# Designing a minibinder against ZapD

The binder covers a surface of ZapD, a cell division protein from Pseudomonadota, formed by helices, strands, loops and the C-terminal tail. It has 69 residues in three helices. All structures and binding effects here come from computation, not experiment.

Target sequence: MIALGVGRTPHQQKTGTMPQNRSIYEQPLSERIRTFLRLEHLFAKAENALMNVDPWSSRTTLEAIIDIMAVISRADLKKEMIKELERNAATLQGLSRNRNVDPTRLEEVLDAVKGQLAALRSDASSWGQGLRDDELLSTVRQRSTITAGTCNFDLPALHFWLQTSADQRKHDLQSWLYCFELLNTSVSLCLKLVRESAIATQELARSGFFQRVLETSTPCLMIRVCVLDEARCFPEISAGKHRFTIRFMHPEATRERPSQTDADVEFDLHCCVI

Starting binder: MDDEDEEREEIREAINLLNLFILVVVKDKQEEVEAIIDRAIREANESDEESRDRIIQSIKWIIKPFINN

Predicted complex (target, then binder):
């Protein structure tokens, strides 16, 4: 069960004999948030696969590490995250004398932000720079763009490494993944602040369709849609320059294209603006 | 930078302040602040200069304790 601290109804209501299951769908509206969500996904993939000892799980972890390297190669995320966290810290610090502020919560959030800033500022390295010179990673990365390009005959060195002990493979993978630990914790903190500062409104998609105007004076960074699993539909979220739309789709079978539902769909909408 | 860009940045900064405030506001004020933020966002999304003034006034109400503290 995911509890949101902002914009949710105040009660953890029991309905019938079990909690209502909900699914959350997130659509990034900025390139920065899109990159953060992709990194969050890749770190989760790596961490989950690392829990397993078989060589295929080791391949999965390695693939995720290579994908993280590809995602961060295009931008200086460190400078952008420092600017974002500095702005947030300054704004939160300005709230320190406000009588409506919970000083314990403020200290918690400020300590997290300032701690992350200190770590980011003290780190002189480019993330993954040492790994770019790793011969095995470089070869696997090169071959990963080819369909089935890492077969035994393509990469005997990878095949050899996959036959080393599970402990050795885990050690190597953890060492490589650790090069991105600061990136991981920074992305997590940035996304946590975005998600927890959002407020939820209850909305209705008539005949499975909803739209809202996007005004440039209130930039939305991410749209979160929370819908009951029992509605048996999923949202397709599109954002243009001047509006976003949500179409609730229901699939009949995997071989058929989903179609927009005729039913009215209730959902919680979060427009995340920091 | 023209006046329209400065106005957009001012509103953006004010809304960012409100959203960060929601992270740390005491519980018995949380619903009130959420309602103001929701209203400000809806009106900014649907309106023109009249909504801008209401958004600014709502922000002034929320930050008043900082100024008069």
């Amino acid at each position: 069960m995911i509890a949101l601290g902002v914009g949710r109804t105040p009660h953890q209501q029991k309905t019938g004999t079990m909690p209502q299951n909900r699914s959350i769908y997130e659509q990034p509206l900025s390139e920065r948030i899109r990159t953060f969500l992709r990194l969050e996904h890749l770190f989760a993939k790596a961490e989950n696969a690392l829990m397993n000892v078989d060589p295929w799980s080791s391949r999965t972890t390695l693939e995720a590490i290579i994908d993280i390297m590809a995602v961060i190669s295009r931008a200086d995320l460190k400078k952008e995250m420092i600017k974002e966290l500095e702005r947030n810290a300054a704004t939160l610090q300005g709230l320190s004398r406000n009588r409506n502020v919970d000083p314990t919560r403020l200290e918690e959030v400020l300590d997290a932000v300032k701690g992350q800033l200190a770590a980011l500022r003290s780190d002189a390295s480019s993330w993954g720079q040492g790994l770019r010179d790793d011969e095995l990673l470089s070869t696997v990365r090169q071959r990963s763009t080819i369909t089935a390009g890492t077969c035994n005959f393509d990469l005997p060195a990878l095949h050899f490494w996959l036959q080393t002990s599970a402990d050795q493979r885990k050690h190597d993978l953890q060492s490589w993944l650790y090069c991105f630990e600061l990136l991981n914790t920074s992305v997590s903190l940035c996304l946590k602040l975005v998600r927890e500062s959002a407020i939820a409104t209850q909305e209705l998609a008539r005949s499975g369709f909803f739209q809202r105007v996007l005004e440039t004076s209130t930039p939305c960074l991410m749209i979160r849609v929370c819908v009951l699993d029992e509605a048996r539909c999923f949202p397709e979220i599109s954002a243009g320059k001047h509006r976003f739309t949500i179409r609730f789709m229901h699939p009949e079978a995997t071989r058929e294209r989903p179609s927009q539902t005729d039913a009215d769909v209730e959902f919680d909408l979060h427009c995340c603006v920091i | 930078m023209d006046d329209e860009d400065e106005e957009r940045e001012e509103i953006r900064e004010a809304i960012n302040l409100l959203n960060l405030f929601i992270l740390v506001v005491v519980k018995d004020k949380q619903e009130e602040v959420e309602a103001i933020i929701d209203r400000a966002i809806r009106e900014a999304n649907e309106s023109d200069e009249e909504s801008r003034d209401r958004i600014i006034q709502s922000i002034k109400w929320i930050i008043k304790p900082f100024i008069n503290n």

Each round makes one or more swaps in the working design, the best binder so far, and is compared with it.

Round 1. If the binder undergoes F21A, L23Y, R42A and N69P, its complex is predicted to form far less readily. No reliable placement emerges, and the swaps are dropped. Binder Phe21 had rested against target Leu95, Asn98, Asn100 and Val101, and binder Leu23 against Glu196 and Ser197. Shrinking one while enlarging the other may spoil the fit of helix 1.

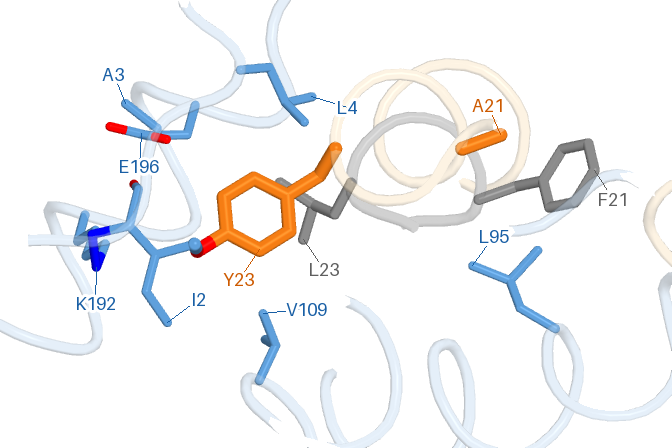
L23Y and F21A near target Leu95, Val109 and Glu196, with old side chains gray, new ones orange and target residues blue. Dashes in these pictures mark polar contacts in a single prediction; the text goes by what most predictions agree on, which may be fewer bonds.

Round 2. What R12K, L20F, D38Q and F66V do, basically, is leave predicted binding as it was. Binder Phe20 keeps leucine's contacts with target Asn88, Thr91 and Ile274 and adds Leu92, suggesting room for a ring. Binder Gln38 hydrogen-bonds to the target's Ala200 backbone, but binder Leu17 loses Thr91. None is kept.

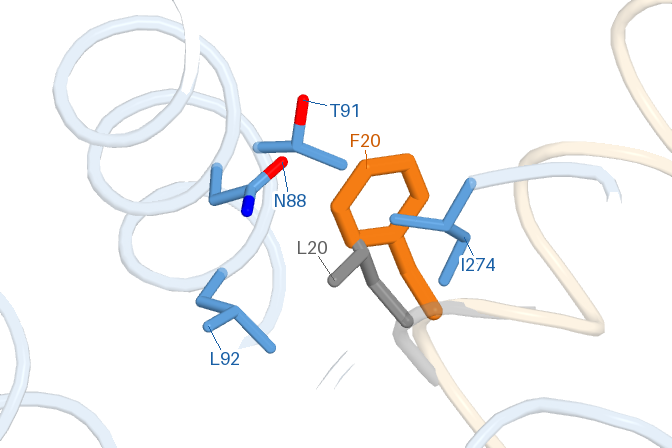
L20F with target Asn88, Thr91, Leu92 and Ile274.

Round 3. With I11V, L20Y, K29A and I62A, the binder is expected to bind far less readily. It finds no dependable position, and the set is discarded. Binder Ile11 had touched target Ser217. Tyr20 is only a hydroxyl larger than the phenylalanine just tolerated, but any of the accompanying truncations could be responsible.

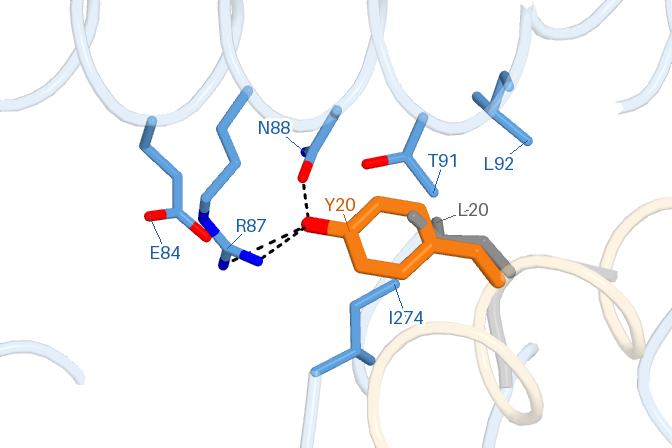
L20Y among target Glu84, Arg87, Asn88, Thr91, Leu92 and Ile274.

Round 4. Modelled engagement of the target by the V25L, E34D and A44S variant wanes. Its placement is uncertain, and it is set aside. Binder Val25, in the loop after helix 1, had met target Asn100, and binder Glu34 had reached Ile199. These contacts do not explain why such mild swaps hurt.

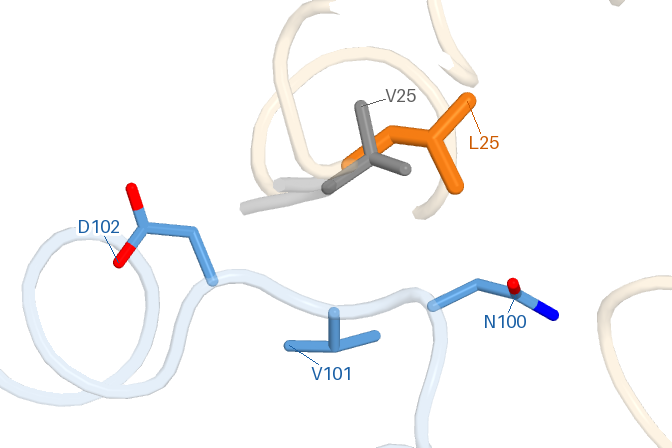
V25L beside target Asn100, Val101 and Asp102.

Round 5. If the binder takes on I15K, R42N and A44G, its predicted engagement is impaired. No trustworthy complex results, so the starting design stays. Binder Ile15 had lain against target Thr218 and Val273, where a charge may be unwelcome. Glycine could also loosen helix 2.

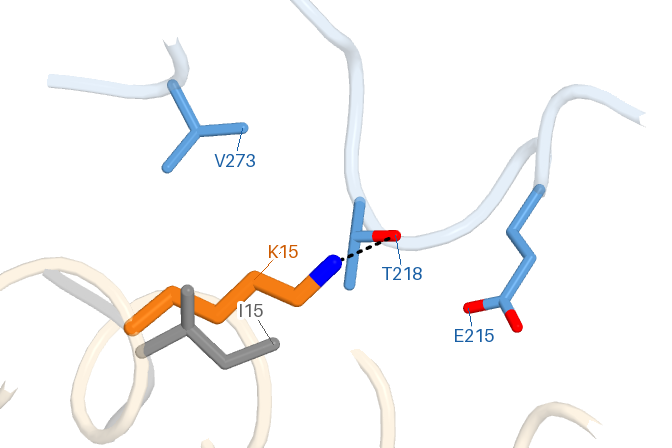
I15K near target Glu215, Thr218 and Val273.

Round 6. Introducing I15F into the binder increases its predicted affinity. This helix 1 position trades target Thr218 and Val273 for Pro219, and aromatic rings often sit well against proline. Binder Asp38 and Asn45 also gain contact with target Thr201 and Arg212, so the ring may help seat helix 2. This becomes the working design.

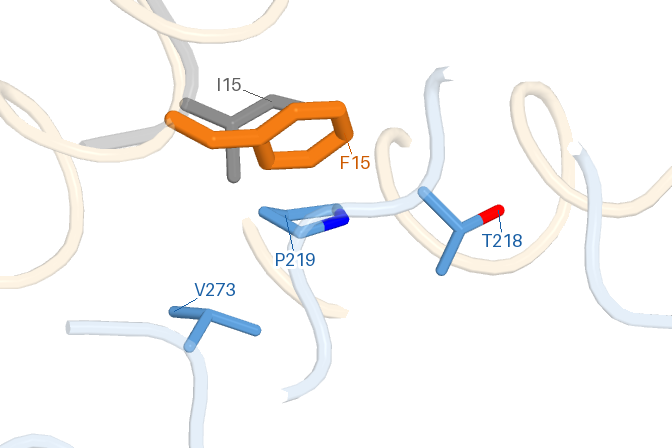
I15F with target Thr218, Pro219 and Val273.

Round 7. If the binder undergoes N16L, I22L and E46D, the modelled complex forms about as readily. Binder position 16 exchanges a hydrogen bond to target Thr91 for nonpolar contact with Ile274, while position 22 shifts from Ser197 to Ile199. Gains and losses appear to cancel, and nothing carries forward.

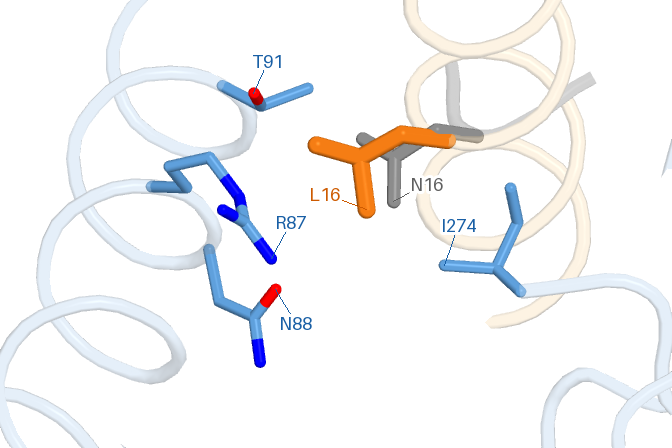
N16L near target Arg87, Asn88, Thr91 and Ile274.

Round 8. What N16I, V26K and R42K do is boost predicted binding. Binder Lys26 preserves valine's backbone pairing with target Asn100 and adds a hydrogen bond to the Arg99 backbone. Binder Ile16 leaves Thr91 for Ile274, as leucine did. Binder position 42 loses a salt bridge to target Glu203 but escapes the like charge of Arg212. The extra grip on the target loop may help, though no swap is isolated. All three are kept.

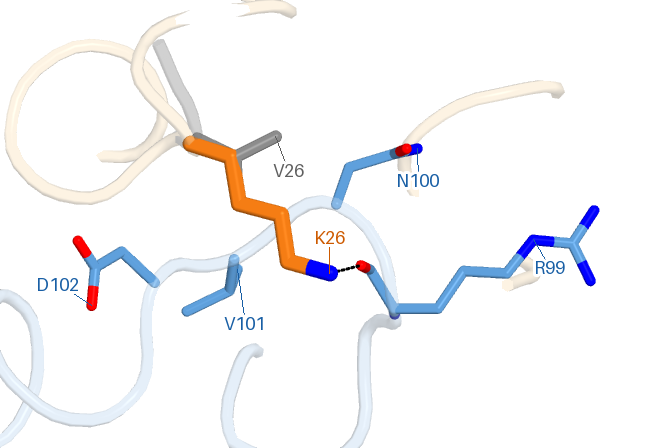
V26K along target Arg99, Asn100, Val101 and Asp102.

Round 9. Given N19A, L20H, D38G and I41Y, the binder is predicted to bind more readily. Binder His20 retains leucine's neighbors and hydrogen-bonds to target Asn88. On helix 2, binder Ile41 had only grazed Thr218. Tyr41 reaches target Ile199, Thr218 and Cys271 and hydrogen-bonds to the backbone of Thr218 and Pro219. Both rings seem suited to sites that mix polar and nonpolar groups. Binder Ala19 still meets Ser197, and Gly38 makes little contact. All four join the working design.

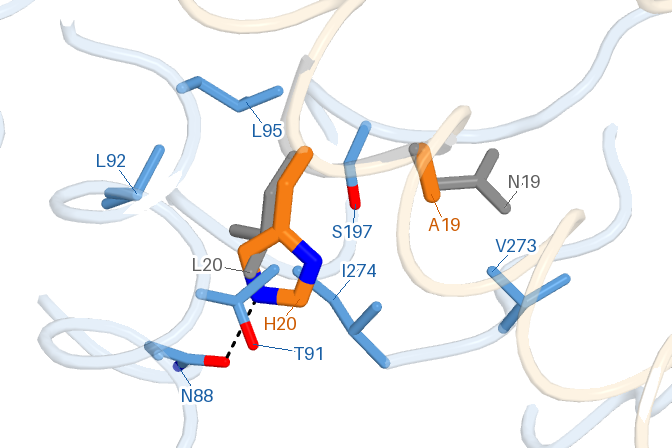
L20H and N19A with target Asn88, Thr91, Leu92, Ser197 and Ile274.

Round 10. Computed engagement by the F21M variant persists essentially unchanged. Binder Met21 touches target Leu95 instead of Asn100 and Val101, while binder Lys29 gains a hydrogen bond to Asn100. A ring appears dispensable here, but the swap is not adopted.

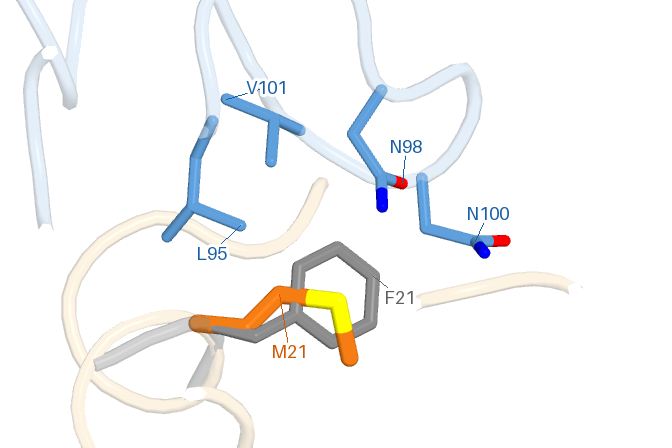
F21M near target Leu95, Asn98, Asn100 and Val101.

Round 11. If the binder takes on L23R, K26R, Q30L and I37L, its predicted engagement is severely impaired. No credible binding mode remains, and the swaps are rejected. Binder Leu23 had nestled against target Leu193, Glu196 and Ser197, close to Arg105, which could repel an arginine. Binder Leu30 also cannot supply glutamine's side-chain hydrogen bond to Arg105.

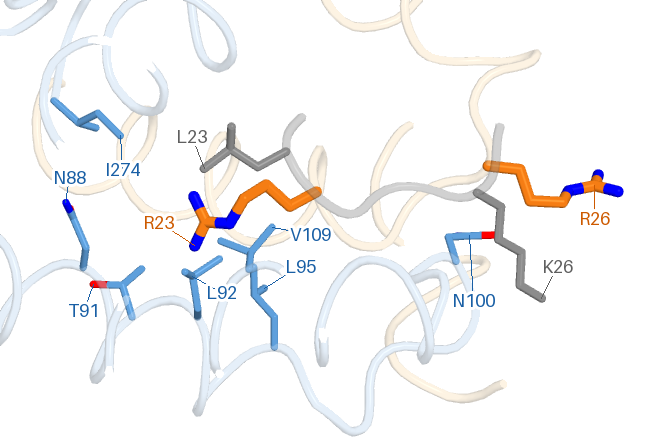
L23R and K26R laid onto the earlier design's pose, with target Leu92, Leu95, Asn100 and Val109.

Round 12. Introducing R12L, K26L, Q30L and N69M sharply decreases predicted affinity. The binder's position is again unresolved, and none is kept. Binder Arg12 had lain along target Ser217 and Pro219, Lys26 had bonded to Arg99, and Gln30 to Arg105. Stripping these polar side chains may be costly. Q30L recurs from round 11 but is never tested alone.

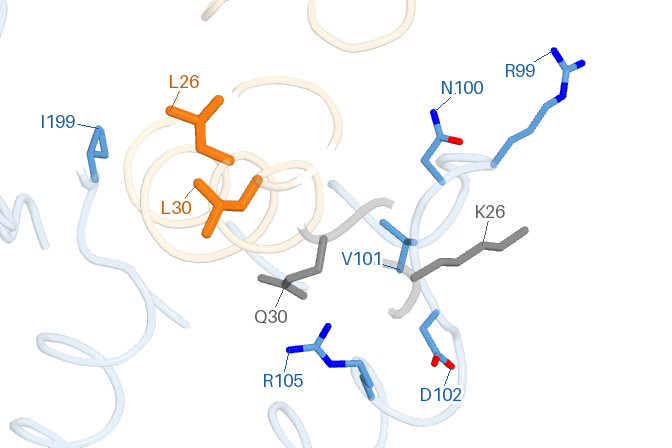
K26L and Q30L laid onto the earlier design's pose, with target Arg99, Asn100, Asp102 and Arg105.

Round 13. If the binder undergoes L17V, K29H, G38N and A44Q, its complex is expected to form far less readily. Binder His29 and Asn38 gain hydrogen bonds to target Asn100 and the Ala200 backbone. However, the shorter Val17 only brushes target Leu95, and binder Arg8, Arg12 and Phe15 lose Glu215, Ser217 and Ile199, respectively. The new bonds apparently cannot offset a looser helix 1, and the set is dropped.

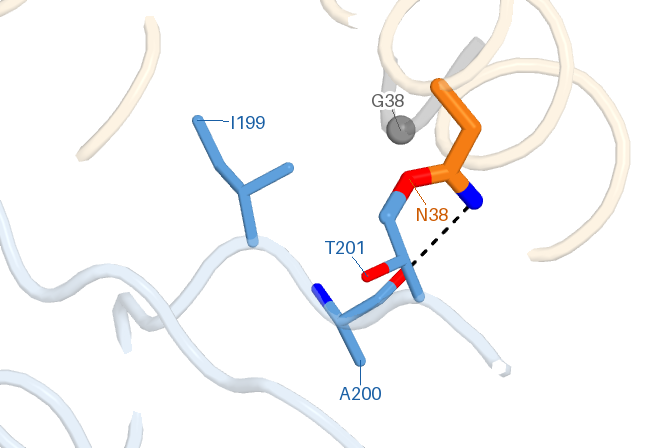
G38N beside target Ile199, Ala200 and Thr201.

Round 14. What F21L, N45A, I59L and F66Y do is strengthen predicted binding. Binder Ala45 stays against target Arg212 and Thr218 but gives up asparagine's hydrogen bonds. Binder Leu21 keeps Asn100, Tyr66 keeps a backbone bond to Asn98, and Leu59 has no lasting target contact. The swapped residues explain little, although binder Val24 gains target Arg105 and Val109, and alanine may steady helix 2. All four carry forward.

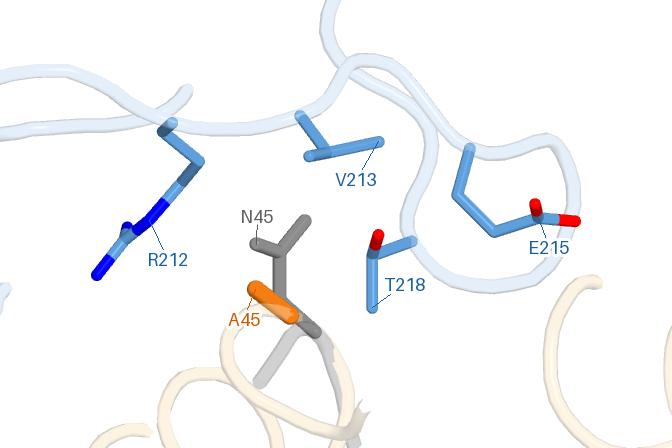
N45A with target Arg212, Val213, Glu215 and Thr218.

Round 15. With L21F, I22S, Y66F and N69S, the binder is predicted to bind less readily. The restored binder Phe21 touches more of the target, yet Ser22 makes only glancing contact with Ser197, and Ser69 loses Arg97 and Asn98. Binder Leu23 also slips from target Leu193. The two small serines may leave the interface underfilled, though the reversions could contribute. The working design stays.

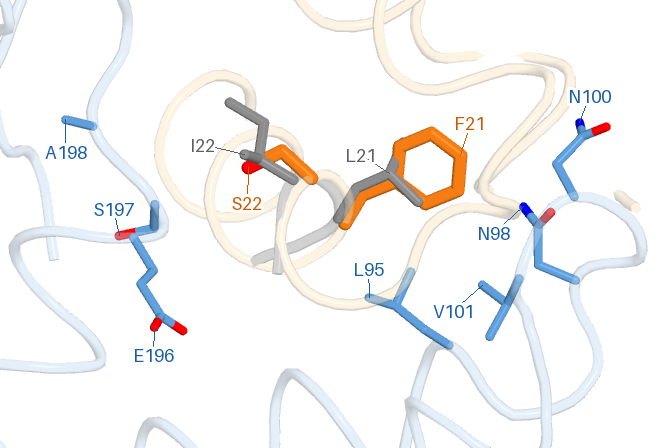
L21F and I22S near target Leu95, Asn100, Val101, Glu196 and Ser197.

The best design is the one from round 14, combining the swaps of rounds 6, 8, 9 and 14. Its interface is modelled with confidence, and it is predicted to bind far better than the start.

Final binder: MDDEDEEREEIREAFILLAHLILVVKKDKQEEVEAIIGRAYKEAAESDEESRDRIIQSLKWIIKPYINN

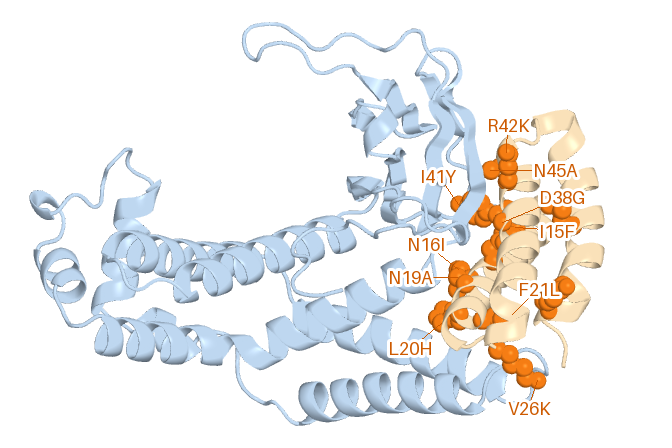
The final complex, with the target pale blue, the binder pale orange and side chains that differ from the start as orange spheres.

The predictions favor a largely nonpolar helix 1, with binder Leu17 on target Leu95, Ile22 and Leu23 around Ser197, and Val24 against Val101, Leu106 and Val109. Phenylalanine at binder position 15, which ends up against target Ile199, is the only gain traced to a single swap. Binder position 21 accepts phenylalanine, methionine or leucine.

They also favor polar partners on the binder: backbone bonds from Val24 and Lys26 to the target's Arg99 to Asp102 loop, Gln30 at Arg105, His20 at Asn88, and Tyr41 at the Thr218 and Pro219 backbone. Judging from grouped swaps, the things to avoid are positive charge at binder positions 15 and 23, smaller side chains at 17 and 22, alanine at 21, and leucine at 26 and 30.